The target was a FlgN family protein from Gammaproteobacteria.

Target sequence: MSEKRARLLQLIEADIRLDRADYLYLRAALLELHDQLMARDSEAISRGNRRIEELVASVRERAERRTKVLQAFGLHIDRAGMQRLLEHFPGAGREALQRDWQQLGEQVEECRLLNERNGRLLAMHHEILGQLLGEQGGHGVYSPAY

Starting antibody Fv, with the heavy chain (HC) and light chain (LC) each numbered sequentially: VH: QVQLQESGPGLVKPSETLSLTCTVSGFSIRSRDVHWVRQAPGKGLEWLGVIYGPGIAYYNTPFTSRLTISVDTSKNQFSLKLSSVTAADTAVYYCARTAQGAFTHWGQGTLVTVSS VL: EIVLTQSPDFQSVTPKEKVTITCRASQSNEDYLHWYQQKPDQSPKLLIKHASELQSGIPSRFSGSGSGTDFTLTINSLEAEDAATYYCQQNEILGTTFGQGTKLEIK

Predicted structure:
């Protein structure tokens, strides 16, 4: 395995761990935003929206990077391609990372549901998260929810 | 309020190690990459290297044997060490952060002169 | 590794004229190219990202275009304050590359 490919695999592993953390933060932000909407606290809603936008931007950048890594390995940009990518990791590390990837998919789905609950009041965030969590339009990026 | 600031000695003797620190605020250093870029007097921008995520560094090919980039997350600091310097390493050194591939934020730069 | 070649290296220009700077990448890349302005003794300043996205606070006389390997920065009515060095930049998955720079001076 080339040195460059090994660095790309290290990057993917780190990105999955960062995404898991960021989706936990996103879940918390979406729950807090719901409470702030119920309380009609305009300043808190504005801060909450900005926090959510920052988290979404971060996970989108890592999703775009993951797509480029799949391409660099000559893999299809789909579930099978990602499964093949993860097989490049050794033994016990591979199994742990496969579990992390599966759990990340569950976190993404939970955030999607929370966003939909808020979505009538948060059209812009609903649209952005819909693109990242459930739709594969012209972006060409791979999301764990697939 | 993303901010980056370079610091370190302005004068380094030939053959010694150039050592710089970039102190950052306003973003999570675990979630963003930080780059080092230099510019010799009257010359263009030269990319030195980057550190990604939790300590994965990658260096421009000419520097792979001399350059070390590291991070100290407890201090919100990135470090650059360039060994075996010569007069050709005299430059303004910048740290900078990207967003979506573009350098959106730069430090002020610090001039390092390599001279006897 | 991608090499970025700018043209021209240097241009002496008259105010209010249209100025065009080109950047050619040695290979096509998924990411579009970005443009920076640097005035003497200052840090570079992002003007345009992703080939054509003008950044907030940058005058509308600046525009960018191109795709694939050929990219252009245009200043549609040069102001004296636009005298500076301009750089293109493109990233790879690991790392990034700058063009050699284009210096604009006022006649």
């Amino acid at each position: 395995m080339s040195e460059k490919r090994a660095r790309l695999l290290q990057l993917i592993e780190a990105d999955i761990r960062l995404d898991r953390a960021d989706y936990l933060y996103l879940r918390a932000a979406l729950l807090e935003l719901h409470d702030q909407l119920m309380a009609r606290d305009s300043e808190a809603i504005s801060r909450g929206n900005r926090r959510i936008e920052e988290l979404v931007a971060s996970v989108r950048e890592r999703a775009e990077r993951r797509t480029k890594v799949l391409q660099a390995f000559g893999l299809h940009i789909d579930r099978a391609g990602m499964q093949r990518l993860l097989e490049h990791f050794p033994g016990a590390g591979r199994e742990a990372l496969q579990r992390d990837w599966q759990q990340l998919g569950e976190q993404v789905e939970e955030c999607r549901l929370l966003n939909e609950r808020n979505g009538r009041l948060l059209a812009m965030h609903h649209e952005i998260l819909g693109q990242l969590l459930g739709e594969q339009g012209g972006h060409g990026v791979y999301s764990p929810a697939y | 309020q993303v901010q980056l600031q370079e610091s370190g000695p302005g004068l380094v003797k030939p053959s010694e190690t150039l050592s710089l620190t970039c102190t950052v605020s306003g973003f999570s250093i675990r979630s963003r990459d930080v780059h080092w870029v230099r510019q010799a007097p009257g010359k263009g921008l030269e990319w030195l290297g980057v550190i990604y995520g939790p300590g994965i560094a990658y260096y421009n090919t000419p520097f792979t044997s001399r350059l070390t980039i590291s991070v100290d997350t407890s201090k919100n600091q990135f470090s650059l060490k360039l060994s075996s310097v010569t007069a050709a390493d005299t430059a303004v050194y910048y740290c900078a952060r990207t967003a979506q591939g573009a350098f959106t934020h730069w430090g002020q730069g610090t001039l390092v002169t390599v001279s006897s | 590794e991608i090499v970025l070649t700018q043209s021209p290296d240097f241009q002496s220009v008259t105010p209010k004229e249209k100025v065009t700077i080109t950047c050619r990448a040695s290979q096509s890349n998924e990411d579009y190219l970005h443009w920076y302005q640097q005035k003497p003794d200052q840090s570079p300043k992002l003007l345009i990202k992703h080939a054509s996205e003008l950044q907030s606070g940058i005058p509308s006389r600046f525009s960018g275009s191109g795709s694939g390997t050929d990219f252009t920065l245009t200043i549609n009515s040069l102001e004296a304050e636009d005298a500076a060095t301009y750089y293109c930049q493109q990233n790879e998955i690991l790392g990034t590359t700058f063009g050699q720079g284009t210096k604009l001076e006022i006649k």

All structures and outcomes were computational predictions, and none was confirmed by experiment.

## Trial 1: HC 54 and 58, LC 93

With HC P54S, HC Y58S and LC I93L, the design was predicted to bind far more tightly than the start and became the running best. In CDR-H2, Ser54 only grazed target Leu11, Ala14 and Leu18, whereas proline had packed against Ala14. HC position 58 made no steady contact before or after. In CDR-L3, Leu93 kept the packing on target Leu8 and Lys68 but lost Val69.

Elsewhere, HC Asp33 gained a salt bridge to target Arg65, and HC Ile56 gained packing on target Leu11. The loops may have settled into a better fit, although no single mutation could be credited.

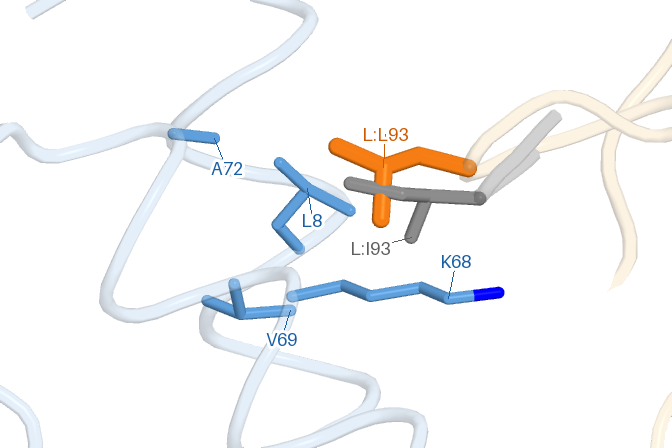
LC I93L beside target Leu8, Lys68, Val69 and Ala72, with the old side chain in gray, the new one in orange and target residues in blue. Here and below, any dashes link polar atoms that lie close in one sampled model; some don't hold up in repeat predictions, and the text doesn't count them.

## Trial 2: HC 31, 52 and 57

Computed binding went down sharply with HC S31Y, Y52I and A57W, and the set was discarded. Tyr31 in CDR-H1 reached target Asp22, Trp57 made a backbone hydrogen bond with target Arg7, and LC Leu93 picked up target Arg65. However, HC Ile52 lacked the tyrosine's packing on that arginine, and HC Ile56 left target Leu11. These losses may have outweighed the gains.

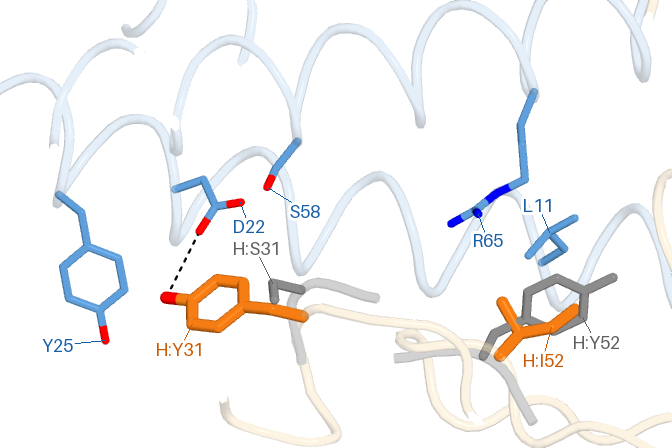
HC Y52I and S31Y with target Leu11, Asp22, Tyr25, Ser58 and Arg65.

## Trial 3: LC 93

LC L93Y alone was predicted to bind much more weakly than the running best and was dropped. The tyrosine kept target Lys68 and reached Lys4 and Ala72, but no longer packed on Leu8. New packing between LC Tyr32 and target Lys68 did not compensate. The large, polar-tipped ring probably fitted the hydrophobic spot at target Leu8 less well than leucine.

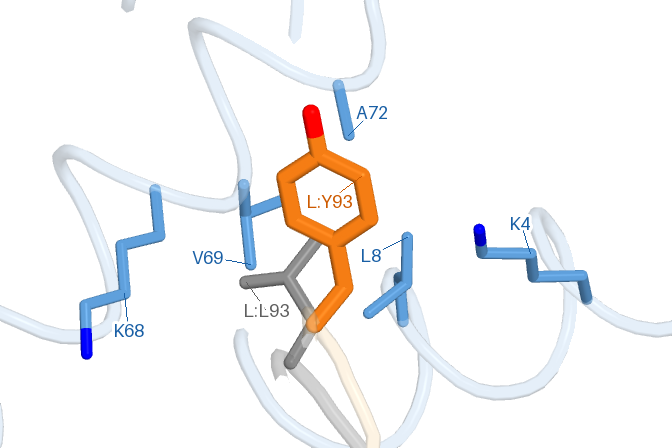
LC L93Y among target Lys4, Leu8, Lys68, Val69 and Ala72.

## Trial 4: HC 54 and 99, LC 32

The modelled interface deteriorated with HC S54M, HC A99R and LC Y32N, so the running best stood. Met54 packed against target Ala14, Arg99 in CDR-H3 formed a salt bridge with target Glu61, and Asn32 in CDR-L1 just brushed target Lys68. Meanwhile, HC Asp33 lost its bridge to target Arg65, and HC Ile56 lost target Leu11. The new charge pair may have come at the expense of more useful contacts.

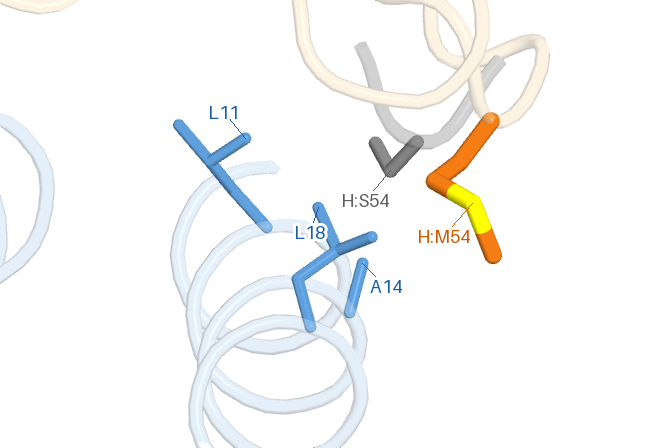
HC S54M beside target Leu11, Ala14 and Leu18.

## Trial 5: HC 54, 99 and 100

A variant carrying HC S54M, A99S and Q100N was predicted to bind worse and was set aside. Met54 lay against target Ala14 and Leu18. Ser99 retained a marginal contact with target Glu61, and Asn100 preserved the backbone hydrogen bond to it. The contacts did not explain the decline.

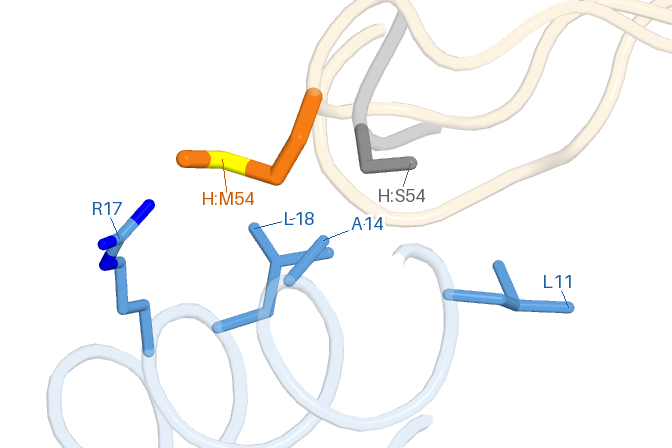
HC S54M with target Leu11, Ala14, Arg17 and Leu18.

## Trial 6: HC 32, 54 and 57

HC R32Y, S54G and A57T left computed binding essentially unchanged and were not adopted. Tyr32 lost the arginine's hydrogen bond to target Ser58, but neighbouring HC Ser31 formed one instead. Gly54 stayed in light contact with target Ala14 and Leu18, and Thr57 gained a backbone hydrogen bond with target Arg7. Together with some added LC packing, these gains may have balanced the loss.

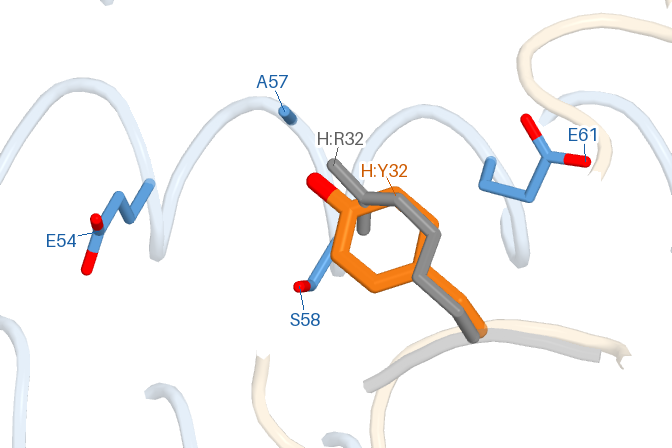
HC R32Y near target Glu54, Ala57, Ser58 and Glu61.

## Trial 7: HC 33, 54 and 57

When HC D33Q, S54L and A57Q were combined, computed binding went down, and the running best was retained. Neutral Gln33 could not keep the salt bridge to target Arg65, a plausible cause that this trial did not isolate. Leu54 added packing on target Ala14 and Leu18, and HC Arg32 paired with target Glu54, without making up the difference. Gln57, like alanine, scarcely reached target Arg7.

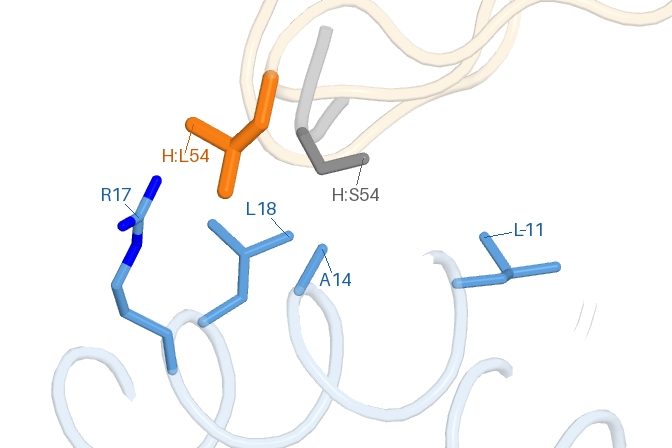
HC S54L beside target Leu11, Ala14, Arg17 and Leu18.

## Trial 8: HC 54, LC 93 and 94

The combination of HC S54K, LC L93S and LC L94I was predicted to bind far worse and was discarded. Its position on the target was too uncertain for contacts to be assigned. In the running best, both LC leucines had packed on target Leu8, so a small, polar Ser93 may have weakened that hydrophobic patch.

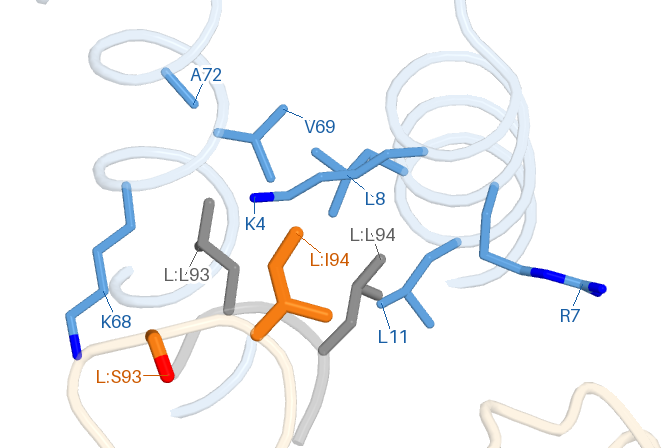
LC L93S and L94I, laid onto the earlier design's pose, near target Arg7, Leu8, Lys68 and Val69.

## Trial 9: HC 54, LC 32 and 94

With HC S54I, LC Y32E and LC L94D, the modelled interface deteriorated markedly, and none was kept. Ile54 packed against target Ala14 and Leu18, and Glu32 formed a salt bridge with target Lys68. Asp94 contacted target Lys4 but gave up the leucine's packing on target Arg7 and Leu8. Placing a charge at this hydrophobic contact was a likely, though unisolated, cost.

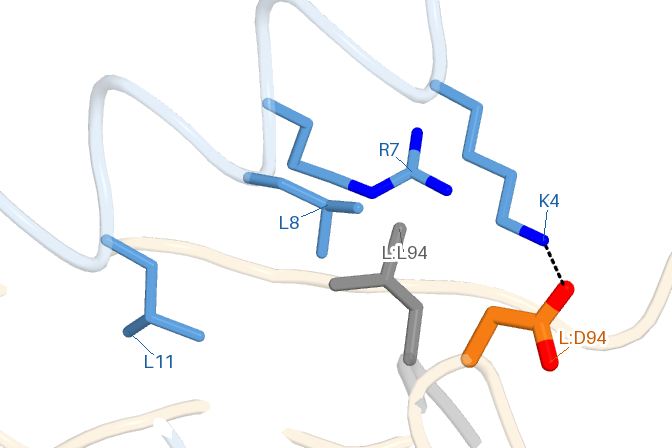
LC L94D with target Lys4, Arg7, Leu8 and Leu11.

## Trial 10: HC 33

The single mutation HC D33Y sent computed binding steeply down and was rejected. Tyrosine packed on target Glu61 and Arg65 and hydrogen-bonded to the latter, but the salt bridge disappeared, as did the packing of HC Ile56 on target Leu11. Taken with trial 7, this suggested that neutral contacts were a poor substitute for a negative charge facing target Arg65.

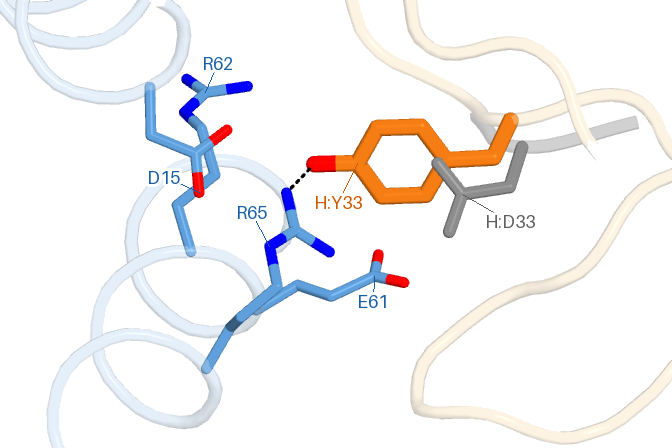
HC D33Y among target Asp15, Glu61, Arg62 and Arg65.

## Trial 11: HC 52

On its own, HC Y52I was predicted to bind far more weakly, leaving the running best in place. Isoleucine held target Leu11 but lost Arg65, and HC Ile56 again came away from target Leu11. This mutation was therefore enough to reproduce the contact losses of trial 2. The aromatic ring probably spanned the two target residues in a way the shorter, branched side chain could not.

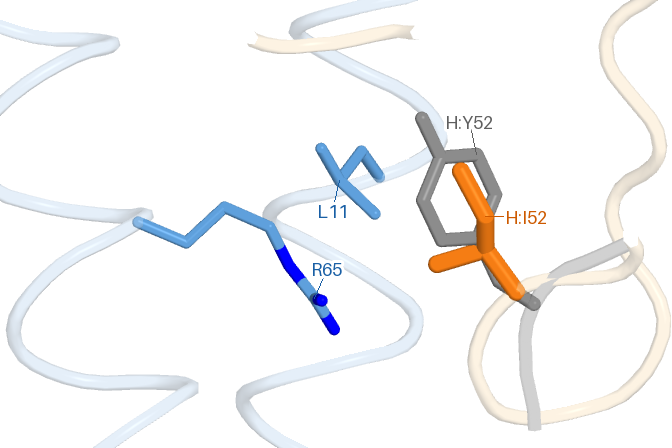
HC Y52I beside target Leu11 and Arg65.

## Trial 12: HC 53

The modelled interface improved with HC G53A, which was carried into the running best. Both glycine and alanine only skimmed target Leu18, so the contacts offered no explanation. Alanine restricts the backbone more than glycine and may have steadied CDR-H2.

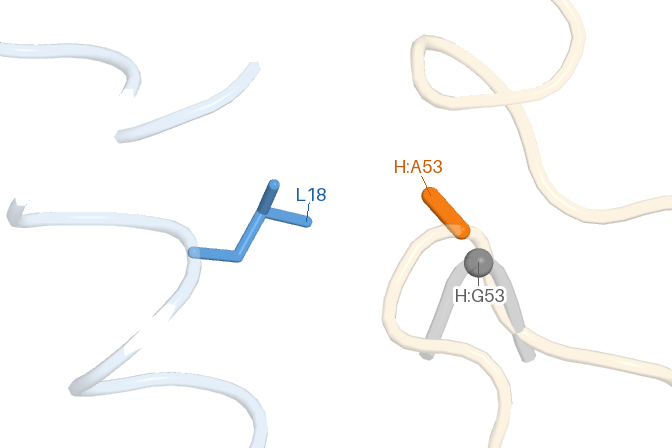
HC G53A next to target Leu18.

## Trial 13: HC 57, 98 and 101

Adding HC A57T, T98Q and G101W gave a design that was predicted to bind better, and it became the running best. None of the replaced residues had been in steady contact with the target, nor was Thr57. In CDR-H3, Gln98 gained a hydrogen bond to target Glu61, while Trp101 lay across target Glu61, Glu64 and Arg65 and hydrogen-bonded to Glu64.

An indole can cover the aliphatic stems of charged residues while donating a hydrogen bond. The two CDR-H3 mutations were thus the likelier contributors, although their effects were not separated.

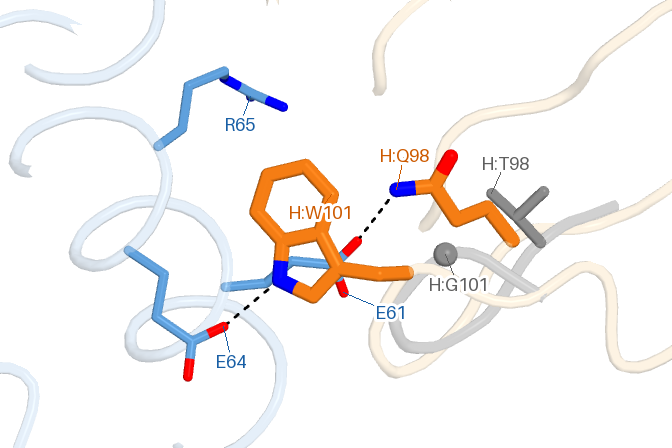
HC G101W and T98Q with target Glu61, Glu64 and Arg65.

## Trial 14: LC 93

Computed binding went down with LC L93W, so leucine was retained. Tryptophan kept the packing on target Leu8 and Lys68 and added Ala72, leaving no lost contact to account for the result. As with tyrosine, an aromatic ring may have been too bulky to sit well here.

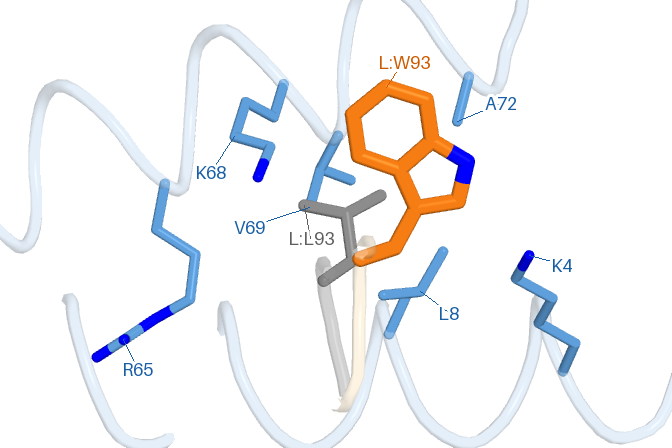
LC L93W near target Leu8, Lys68, Val69 and Ala72.

## Trial 15: LC 32

LC Y32D was predicted to bind about as well as the running best and was not carried forward. Tyrosine had hydrogen-bonded to target Glu64 and packed on Lys68, whereas aspartate formed a salt bridge with that lysine. The two arrangements appeared to be of similar value.

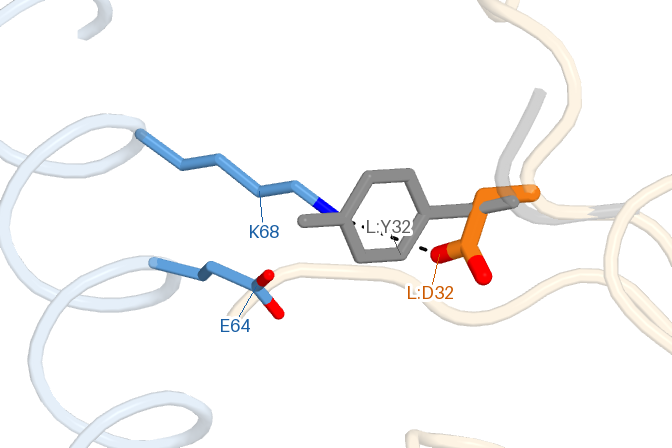
LC Y32D beside target Glu64 and Lys68.

## Final design and target preferences

The best design came from trial 13 and was predicted to bind far more tightly than the start, with a confidently modelled interface. It carried HC G53A, P54S, A57T, Y58S, T98Q and G101W, together with LC I93L.

Final sequence: VH: QVQLQESGPGLVKPSETLSLTCTVSGFSIRSRDVHWVRQAPGKGLEWLGVIYASGITSYNTPFTSRLTISVDTSKNQFSLKLSSVTAADTAVYYCARQAQWAFTHWGQGTLVTVSS VL: EIVLTQSPDFQSVTPKEKVTITCRASQSNEDYLHWYQQKPDQSPKLLIKHASELQSGIPSRFSGSGSGTDFTLTINSLEAEDAATYYCQQNELLGTTFGQGTKLEIK

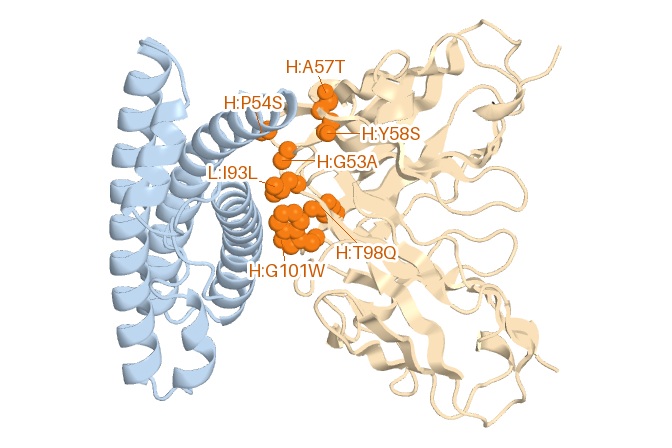
The final complex, with the target in pale blue, the binder in pale orange and side chains that differ from the start as orange spheres.

On this helical surface, the predictions favored aliphatic packing around target Leu8 and Leu11, supplied by LC Leu93, LC Leu94 and HC Ile56. At target Arg65, they favored an acidic residue at HC 33 and an aromatic ring at HC 52. Alanine was preferred to glycine at HC 53, and the set containing HC Gln98 and Trp101 added hydrogen bonds and a broad ring at target Glu61 and Glu64. LC 32 accepted tyrosine or aspartate opposite target Lys68.

The predictions disfavored aromatic residues at LC 93 and the loss of HC Asp33 or Tyr52. Small polar or charged residues at LC 93 and 94, and large residues at HC 54, appeared only in variants with weaker computed binding, though always alongside other mutations. Extra contacts did not pay off when they displaced the salt bridge to target Arg65 or the packing on target Leu8 and Leu11.